The starting design is an 85-residue helical minibinder, and it has no well-defined position on its target, the protein H0018 of bacteriophage VT1-Sakai.

Target sequence: MPTINQVQLVAPIAMTGSDAQYYVAPALTAAKIGRAVFTNTDTSAHTLTMNITTNGTSAAANRLISARTLAPGESYVSPELAGQVIPAGSDLRGLSATSVTIAVSGITIV

Starting binder sequence: SLYEFIENVDLYSEDEIRKFIDQSLNFLESRKGELKSAQGEYYRFLFELHREAFEKIVERGDLSEETIRRAREYLERVDEVLAQQ

Predicted complex (target, then binder):
Amino acid sequence: MPTINQVQLVAPIAMTGSDAQYYVAPALTAAKIGRAVFTNTDTSAHTLTMNITTNGTSAAANRLISARTLAPGESYVSPELAGQVIPAGSDLRGLSATSVTIAVSGITIV
Amino acid sequence: SLYEFIENVDLYSEDEIRKFIDQSLNFLESRKGELKSAQGEYYRFLFELHREAFEKIVERGDLSEETIRRAREYLERVDEVLAQQ
């Protein structure tokens, strides 16, 4: 049985076009983001907003990326999210177009 | 850690137990779909470990009836989730 893994905290998936939860850390177990990559697959620019919340609500107080423009075809490796801790019971939330793919790798320790 | 929690369940206050219940239900409902993913065995392990913690919670004699009811709700829910794979 595994006890410690490097994991895909968010396996690559298209974002939803509205604010959505992409990951929640288990009780008593924080997650640490290694890399977060956002790829705009569209021919138009789109914006990216990302939050780490303790209450499930995205707000300015918990925002790490605020409406950052992703150019057409851009793959963005987020310096804002790299190394951040998602505290136990907290979540990673994001807002971007359905043409933007999110992928997040990191670790958890149980 | 969750292992430490399981071994020391009796040392936590009722407020800490209630928070653990809330966070565990949120985790279960948010991540149950991962049982079908390439990481499904890892998530099954996590849900089963939470189940073990909840078995110990429901046996504490000093928790309110509502806290015990909510802990039993988790056990019913996690069993449903694990059985649907």
């Amino acid at each position: 049985m595994p006890t410690i893994n490097q994991v895909q905290l968010v396996a690559p998936i298209a974002m939803t076009g509205s604010d959505a939860q992409y990951y929640v850390a288990p009780a008593l177990t924080a997650a640490k983001i290694g890399r977060a990559v956002f790829t705009n697959t569209d021919t138009s620019a789109h914006t990216l907003t990302m939050n780490i919340t303790t209450n499930g609500t995205s707000a300015a107080a918990n925002r790490l990326i605020s409406a950052r423009t992703l150019a057409p075809g851009e793959s963005y490796v987020s310096p804002e999210l790299a190394g951040q801790v998602i505290p136990a019971g907290s979540d990673l939330r994001g807002l971007s177009a359905t043409s933007v793919t999110i992928a997040v790798s990191g670790i958890t320790i149980v | 850690s969750l292992y430490e929690f399981i071994e020391n369940v009796d040392l936590y206050s009722e407020d800490e137990i209630r928070k653990f219940i809330d966070q565990s239900l949120n985790f279960l409902e948010s991540r149950k779909g991962e049982l079908k993913s390439a990481q499904g065995e890892y998530y099954r392990f996590l849900f089963e470990l939470h189940r073990e913690a909840f078995e110990k919670i429901v046996e504490r004699g000093d928790l309110s009836e509502e806290t015990i009811r909510r802990a039993r709700e988790y056990l019913e829910r996690v069993d449903e989730v694990l059985a649907q794979q």

All structures and binding outcomes described here are computed, and none comes from an assay. Each mutant is built from the baseline, the best design so far, and compared with it. Edits always refer to the binder.

## Mutant 1: L2R, N26Y, R31F, L49V

Taken together, L2R, N26Y, R31F and L49V are predicted to disfavor binding. They add a charge to helix 1, put aromatic rings on helix 2 and shorten a side chain in helix 3. Neither design docks convincingly, so contacts cannot explain the decline.

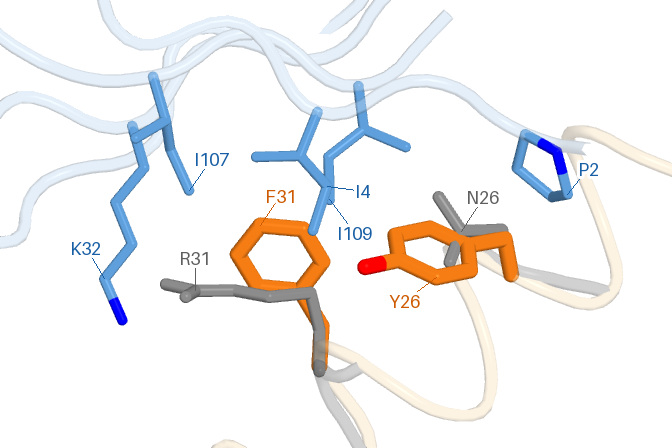
R31F and N26Y near target Pro2, Ile4, Lys32, Ile107 and Ile109, with the old binder overlaid on the new pose (old side chains gray, new ones orange, target residues blue). Dashes in these pictures mark polar contacts in a single prediction; the text follows the consensus of the predictions, so the two can differ.

## Mutant 2: Q39R

The Q39R mutant behaves as a poorer binder in the prediction. A neutral amide in a binder loop becomes a longer, positively charged side chain. Docking remains uncertain, leaving the cause unknown.

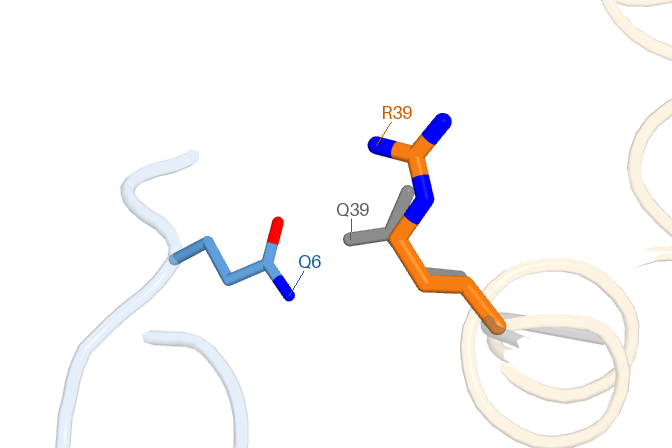
Q39R near target Gln6, with the old binder overlaid on the new pose.

## Mutant 3: S1V, S24M, Q39R, H50Y

With S1V, S24M, Q39R and H50Y, the binder's predicted affinity falls. Arg39 now comes with greasier side chains at the N-terminus and in helix 2, and a larger ring in helix 3. There is still no reliable interface to interpret, and the starting design remains the baseline.

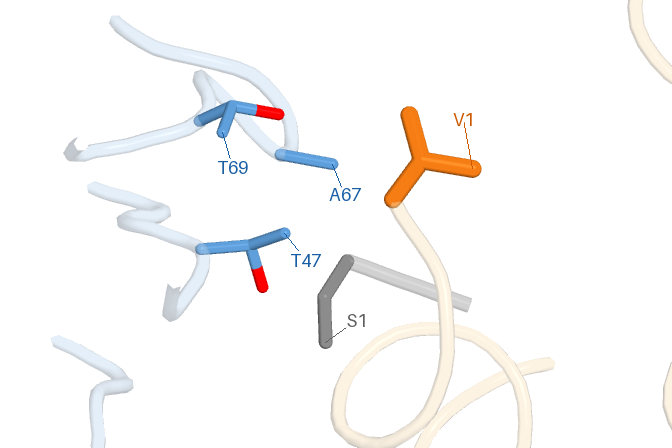
S1V near target Thr47, Ala67 and Thr69, with the old binder overlaid on the new pose.

## Mutant 4: A38P, L46F

Carrying A38P and L46F, the binder is predicted to outperform the baseline by a wide margin. A definite pose emerges, in which Phe46 of helix 3 rests against target Pro26, Thr29 and Val110. Its broad ring plausibly covers this largely nonpolar patch better than leucine does.

Pro38 makes no lasting contact but may stiffen its loop, so the credit cannot be divided. Both edits are kept.

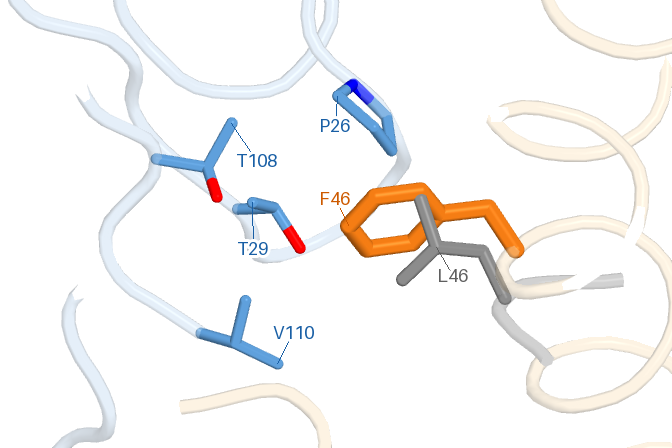
L46F beside target Pro26, Thr29, Thr108 and Val110.

## Mutant 5: I17V, R77K

The I17V, R77K mutant shows improved predicted binding. These conservative edits trim a side chain in helix 2 and preserve a positive charge in helix 4. Neither position engages the target before or after, so contacts do not account for the gain. This becomes the baseline.

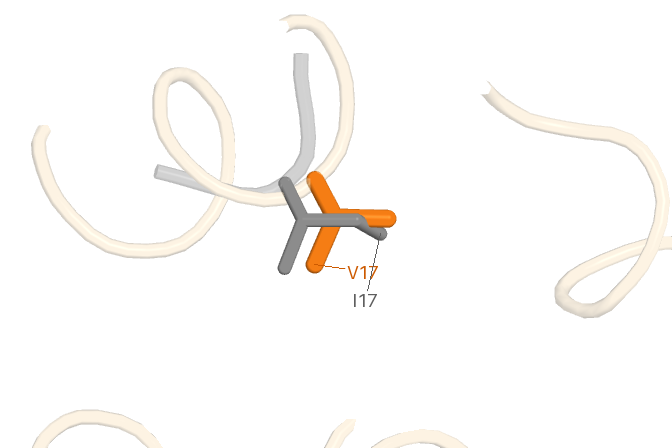
I17V, with no target residue close enough to draw.

## Mutant 6: F54M

Next to the baseline, the F54M mutant is predicted to bind worse. Neither residue at this helix 3 position holds a contact with the target. The rigid ring may support the binder's own fold better than flexible methionine does, and Phe54 stays.

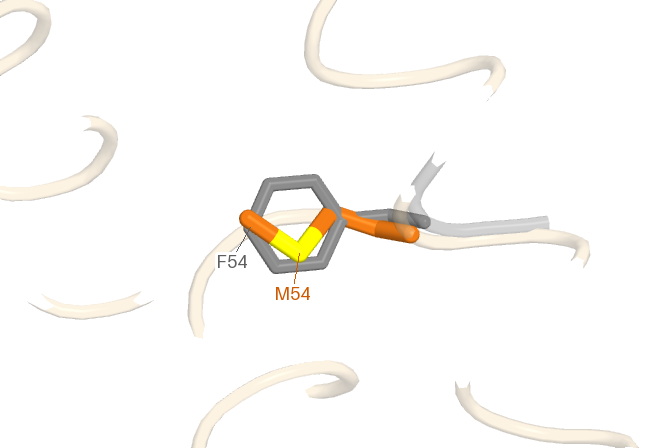
F54M, with no target residue close enough to draw.

## Mutant 7: F5A, F46Y

As a pair, F5A and F46Y are predicted to disfavor binding strongly, and the pose becomes unreliable. In the baseline, Phe5 of helix 1 leans on target Leu28, a contact that alanine is probably too short to make. Tyr46 adds a hydroxyl, which may be costly to bury near target Pro26 and Val110. Either edit could be responsible.

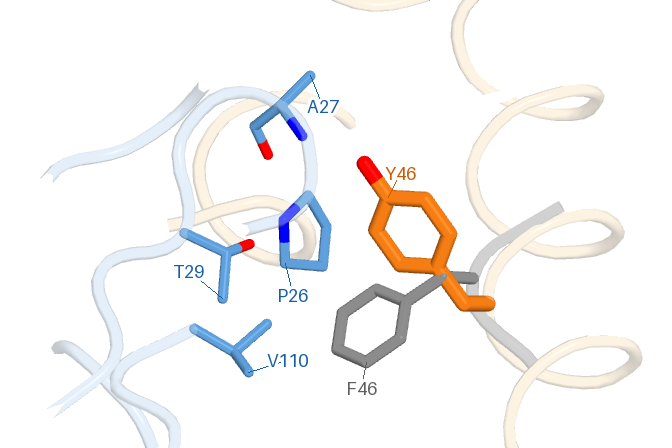
F46Y overlaid on the earlier pose, beside target Pro26, Ala27, Thr29 and Val110.

## Mutant 8: S30H, Q39N

The S30H, Q39N mutant is modelled as a severely compromised binder. In helix 2, Ser30 only grazes target Gln21 and Val24, whereas His30 packs against Gln21.

The binder's loop, however, loses its grip. Gln39 hydrogen-bonds to the backbone of target Gln8 and lies against Ala11, while Asn39, one methylene shorter, merely brushes them. Binder Tyr3 also loses its packing on target Thr3. These losses seem to outweigh the added contact.

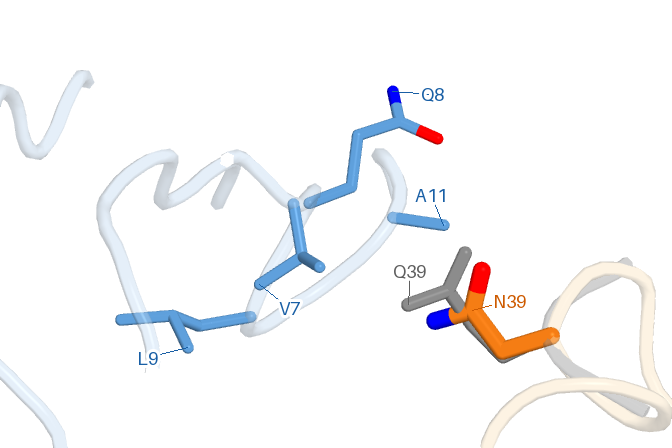
Q39N beside target Val7, Gln8, Leu9 and Ala11.

## Mutant 9: Y3H, Q23Y

When Y3H and Q23Y are introduced, predicted affinity falls sharply and docking becomes uncertain. In the baseline, Tyr3 covers target Thr3 and Val110, and histidine offers a smaller, more polar ring. Gln23 of helix 2 fits among target Ala27, Ala88 and Gly89 and hydrogen-bonds to the Leu28 backbone. A bulky tyrosine is unlikely to reproduce that fit, although the two effects cannot be separated.

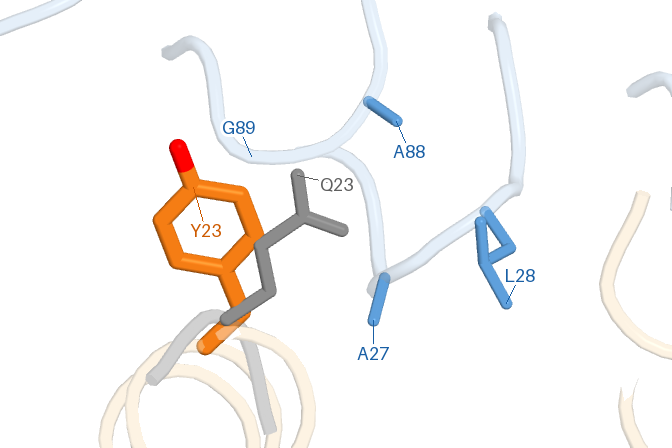
Q23Y beside target Ala27, Leu28, Ala88 and Gly89.

## Mutant 10: S24A

With S24A, the binder is predicted to outperform the baseline. Serine and alanine alike make only glancing contact with target Ala27, but farther along helix 2, Arg31 gains a hydrogen bond to the backbone of target Gln21. Alanine favors helices more than serine does and may help seat this one. The edit is carried forward.

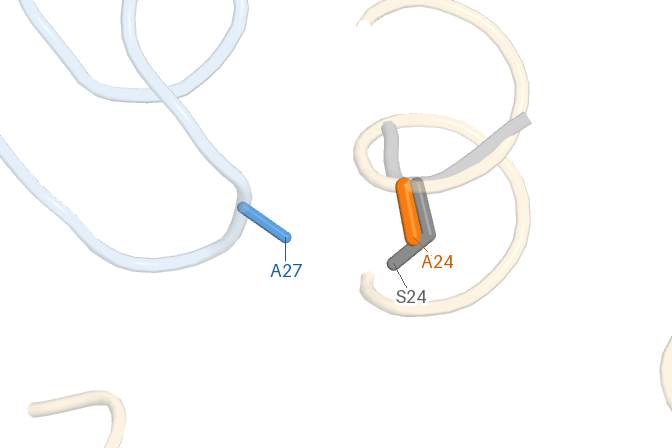
S24A beside target Ala27.

## Mutant 11: F20Y, Q39N

The F20Y, Q39N mutant shows greatly reduced predicted binding. Phe20 of helix 2 spans target Ala27 and Leu28, but Tyr20 retains only Leu28. Binder Gln23 also slips off target Ala88.

In this baseline, Gln39 hydrogen-bonds to the backbone of target Gln8, Leu9 and Ala11 and packs against Val10 and Ala11. Asn39 bonds and packs only at Gln8. Asparagine again seems too short, though it is never tested alone.

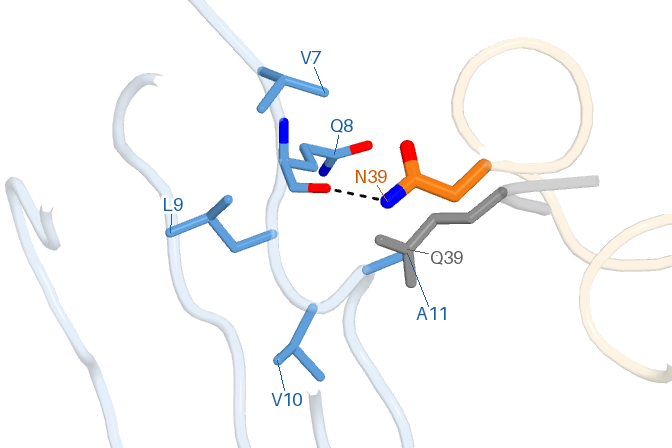
Q39N beside target Val7, Gln8, Leu9, Val10 and Ala11.

## Mutant 12: S1Q, E4A, F20K, F46A

Compared with the baseline, the mutant with S1Q, E4A, F20K and F46A is predicted to bind far worse, and it has no settled pose. Binder Ser1 and Glu4 only skim the target, so the lost rings are likelier causes. Lys20 brings a charge toward nonpolar target Ala27 and Leu28, and Ala46 would leave target Pro26, Thr29 and Val110 largely uncovered.

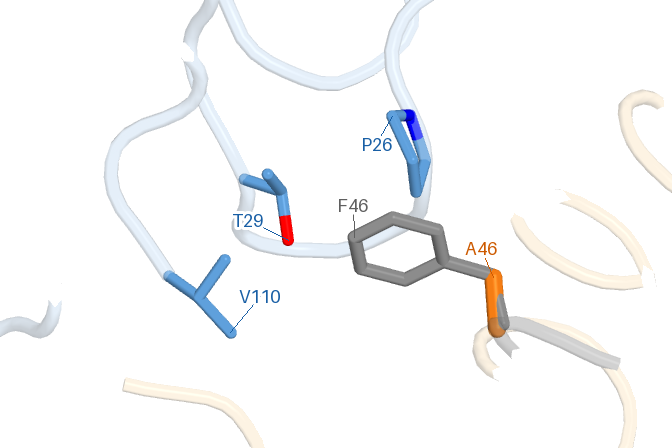
F46A overlaid on the earlier pose, beside target Pro26, Thr29 and Val110.

## Mutant 13: D10S, N26W, F45S, E48L

Taken as a set, D10S, N26W, F45S and E48L are predicted to favor binding. Asn26 of helix 2 makes only light contact with target Val24 and Gly89, whereas the broad indole of Trp26 lies across both and extends to Ser90 and Asp91.

Positions 10, 45 and 48 have no persistent target contact in either design. The tryptophan is therefore the likeliest contributor, but it is not isolated. All four edits enter the baseline.

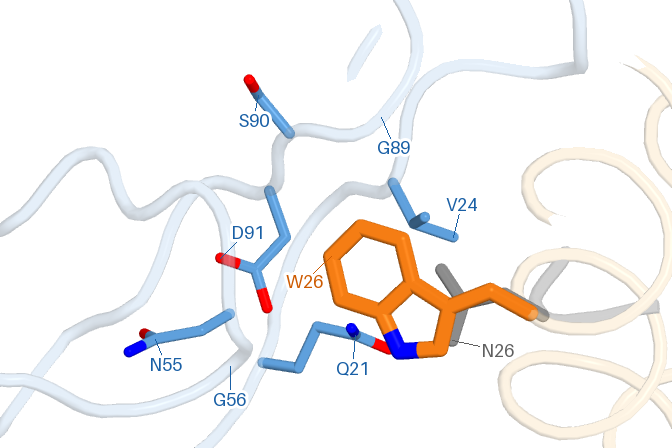
N26W beside target Val24, Gly89, Ser90 and Asp91.

## Mutant 14: K19L, F20A, Q23E, A24G

The mutant with K19L, F20A, Q23E and A24G behaves as a much weaker binder in the prediction and no longer docks reliably. All four edits lie in helix 2, where Lys19 makes no lasting target contact. Ala20 removes the ring from target Ala27 and Leu28, and Gly24 may loosen the helix. Glu23 keeps glutamine's shape but is charged and cannot donate a hydrogen bond, which may spoil the link to the target's Leu28 backbone.

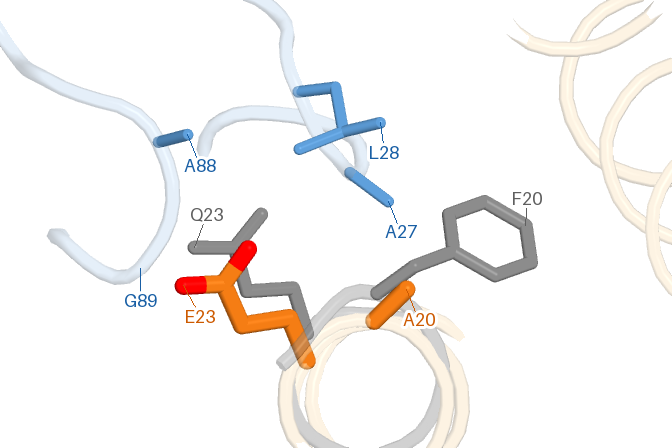
Q23E and F20A overlaid on the earlier pose, beside target Ala27, Leu28, Ala88 and Gly89.

## Mutant 15: R31Y

Through R31Y alone, the binder's predicted affinity falls steeply, and its placement becomes doubtful. Arg31 hydrogen-bonds to both the backbone and side chain of target Gln21 while packing against Val24. A rigid aromatic ring probably cannot match arginine's flexible reach and array of hydrogen-bond donors. This single edit gives direct evidence that the position matters.

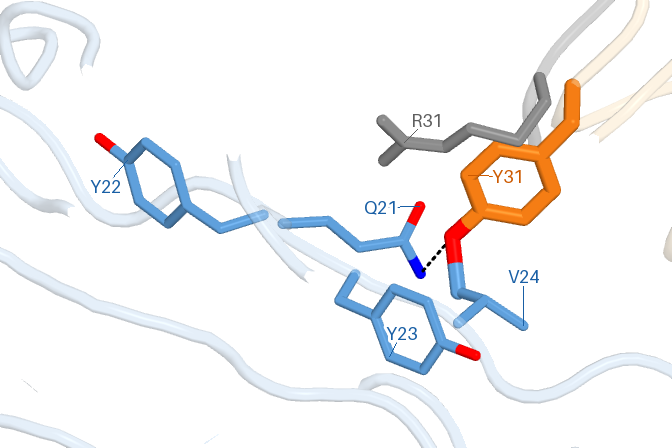
R31Y beside target Gln21, Tyr22, Tyr23 and Val24.

## Mutant 16: F27M, H50W

Given F27M and H50W, the binder is predicted to underperform the baseline badly, with no dependable pose. Phe27 of helix 2 presents a flat face to target Val24, Ala25 and Pro26, which methionine lacks. His50 of helix 3 nestles against target Pro26 and Ala27 and hydrogen-bonds to the Ala27 backbone. Tryptophan may be too large to do the same.

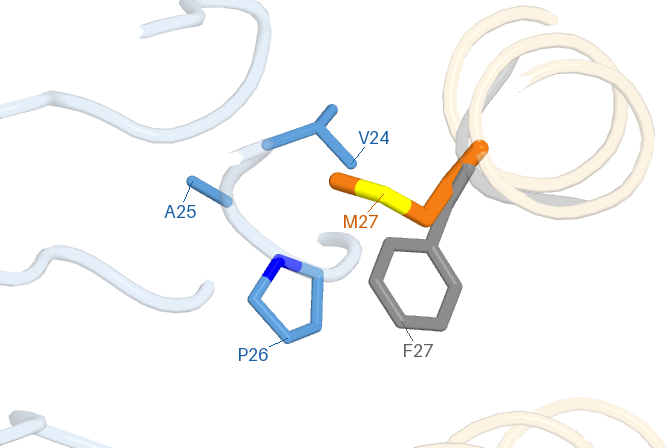
F27M overlaid on the earlier pose, beside target Val24, Ala25 and Pro26.

## Mutant 17: Q39T, H50I

The Q39T, H50I mutant shows sharply reduced predicted binding and an uncertain pose. Both edits replace residues that bond to the target's backbone. Threonine is probably too short to reach along target Gln8 to Ala11, and isoleucine's side chain cannot hydrogen-bond to target Ala27. Their separate costs are unknown.

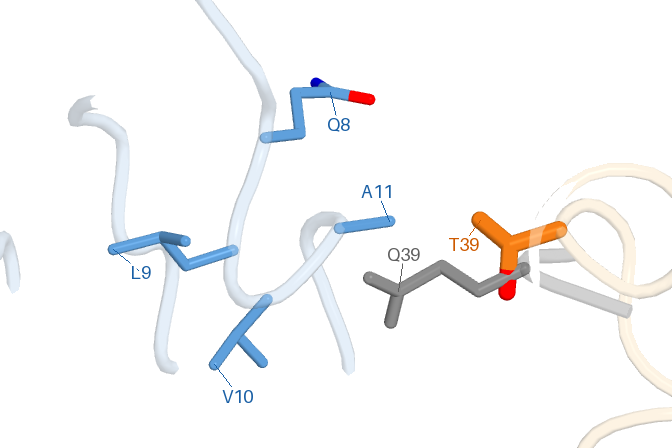
Q39T overlaid on the earlier pose, beside target Gln8, Leu9, Val10 and Ala11.

## Mutant 18: S1T, F5V, K19Q, F27L

Beside the baseline, the mutant with S1T, F5V, K19Q and F27L is predicted to bind much worse, and it does not settle on the target. Binder Ser1 and Lys19 make little or no contact. Val5 and Leu27 remain hydrophobic but replace rings that cover target Leu28 and Val24 to Pro26, respectively. This suggests that size and shape matter as well as hydrophobicity.

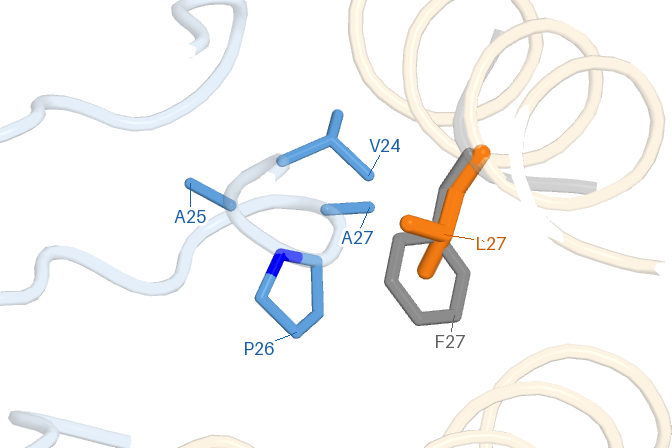
F27L overlaid on the earlier pose, beside target Val24, Ala25, Pro26 and Ala27.

## What the target asks of a binder

The best design overall is mutant 13, which carries D10S, I17V, S24A, N26W, A38P, F45S, L46F, E48L and R77K. It has a confidently modelled interface and is predicted to bind far better than the starting design.

Final binder sequence: SLYEFIENVSLYSEDEVRKFIDQALWFLESRKGELKSPQGEYYRSFFLLHREAFEKIVERGDLSEETIRRAREYLEKVDEVLAQQ

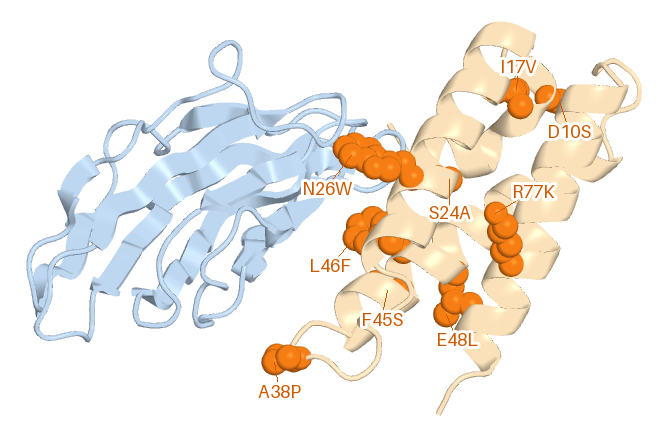
The final complex, with the target pale blue, the binder pale orange and side chains that differ from the start as orange spheres.

The predictions favor aromatic cover over the target's nonpolar stretch from Val24 to Leu28 and its C-terminal Val110. Binder Phe5, Phe20, Phe27 and Phe46 supply most of it. At the edges, binder Tyr3 packs on target Thr3 and Val110, and Trp26 reaches target Gly89 to Asp91. Binder Leu2 adds packing on target Val110 and a backbone-to-backbone hydrogen bond with Leu28, while binder Tyr42 packs against and bonds to target Tyr23.

They also favor polar side chains of the right length to meet the target's backbone: Gln23 for target Leu28, Arg31 for Gln21, His50 for Ala27, and Gln39 for Gln8, Leu9 and Ala11. Alanine is preferred to serine at binder position 24.

The changes to avoid are shrinking the interface rings, adding a hydroxyl or charge to the contacting phenylalanines, shortening Gln39, and replacing the other backbone-binding residues with bulky, nonpolar or acidic ones. Most of these warnings rest on combined edits, and only the one for Arg31 is established by an edit tested alone.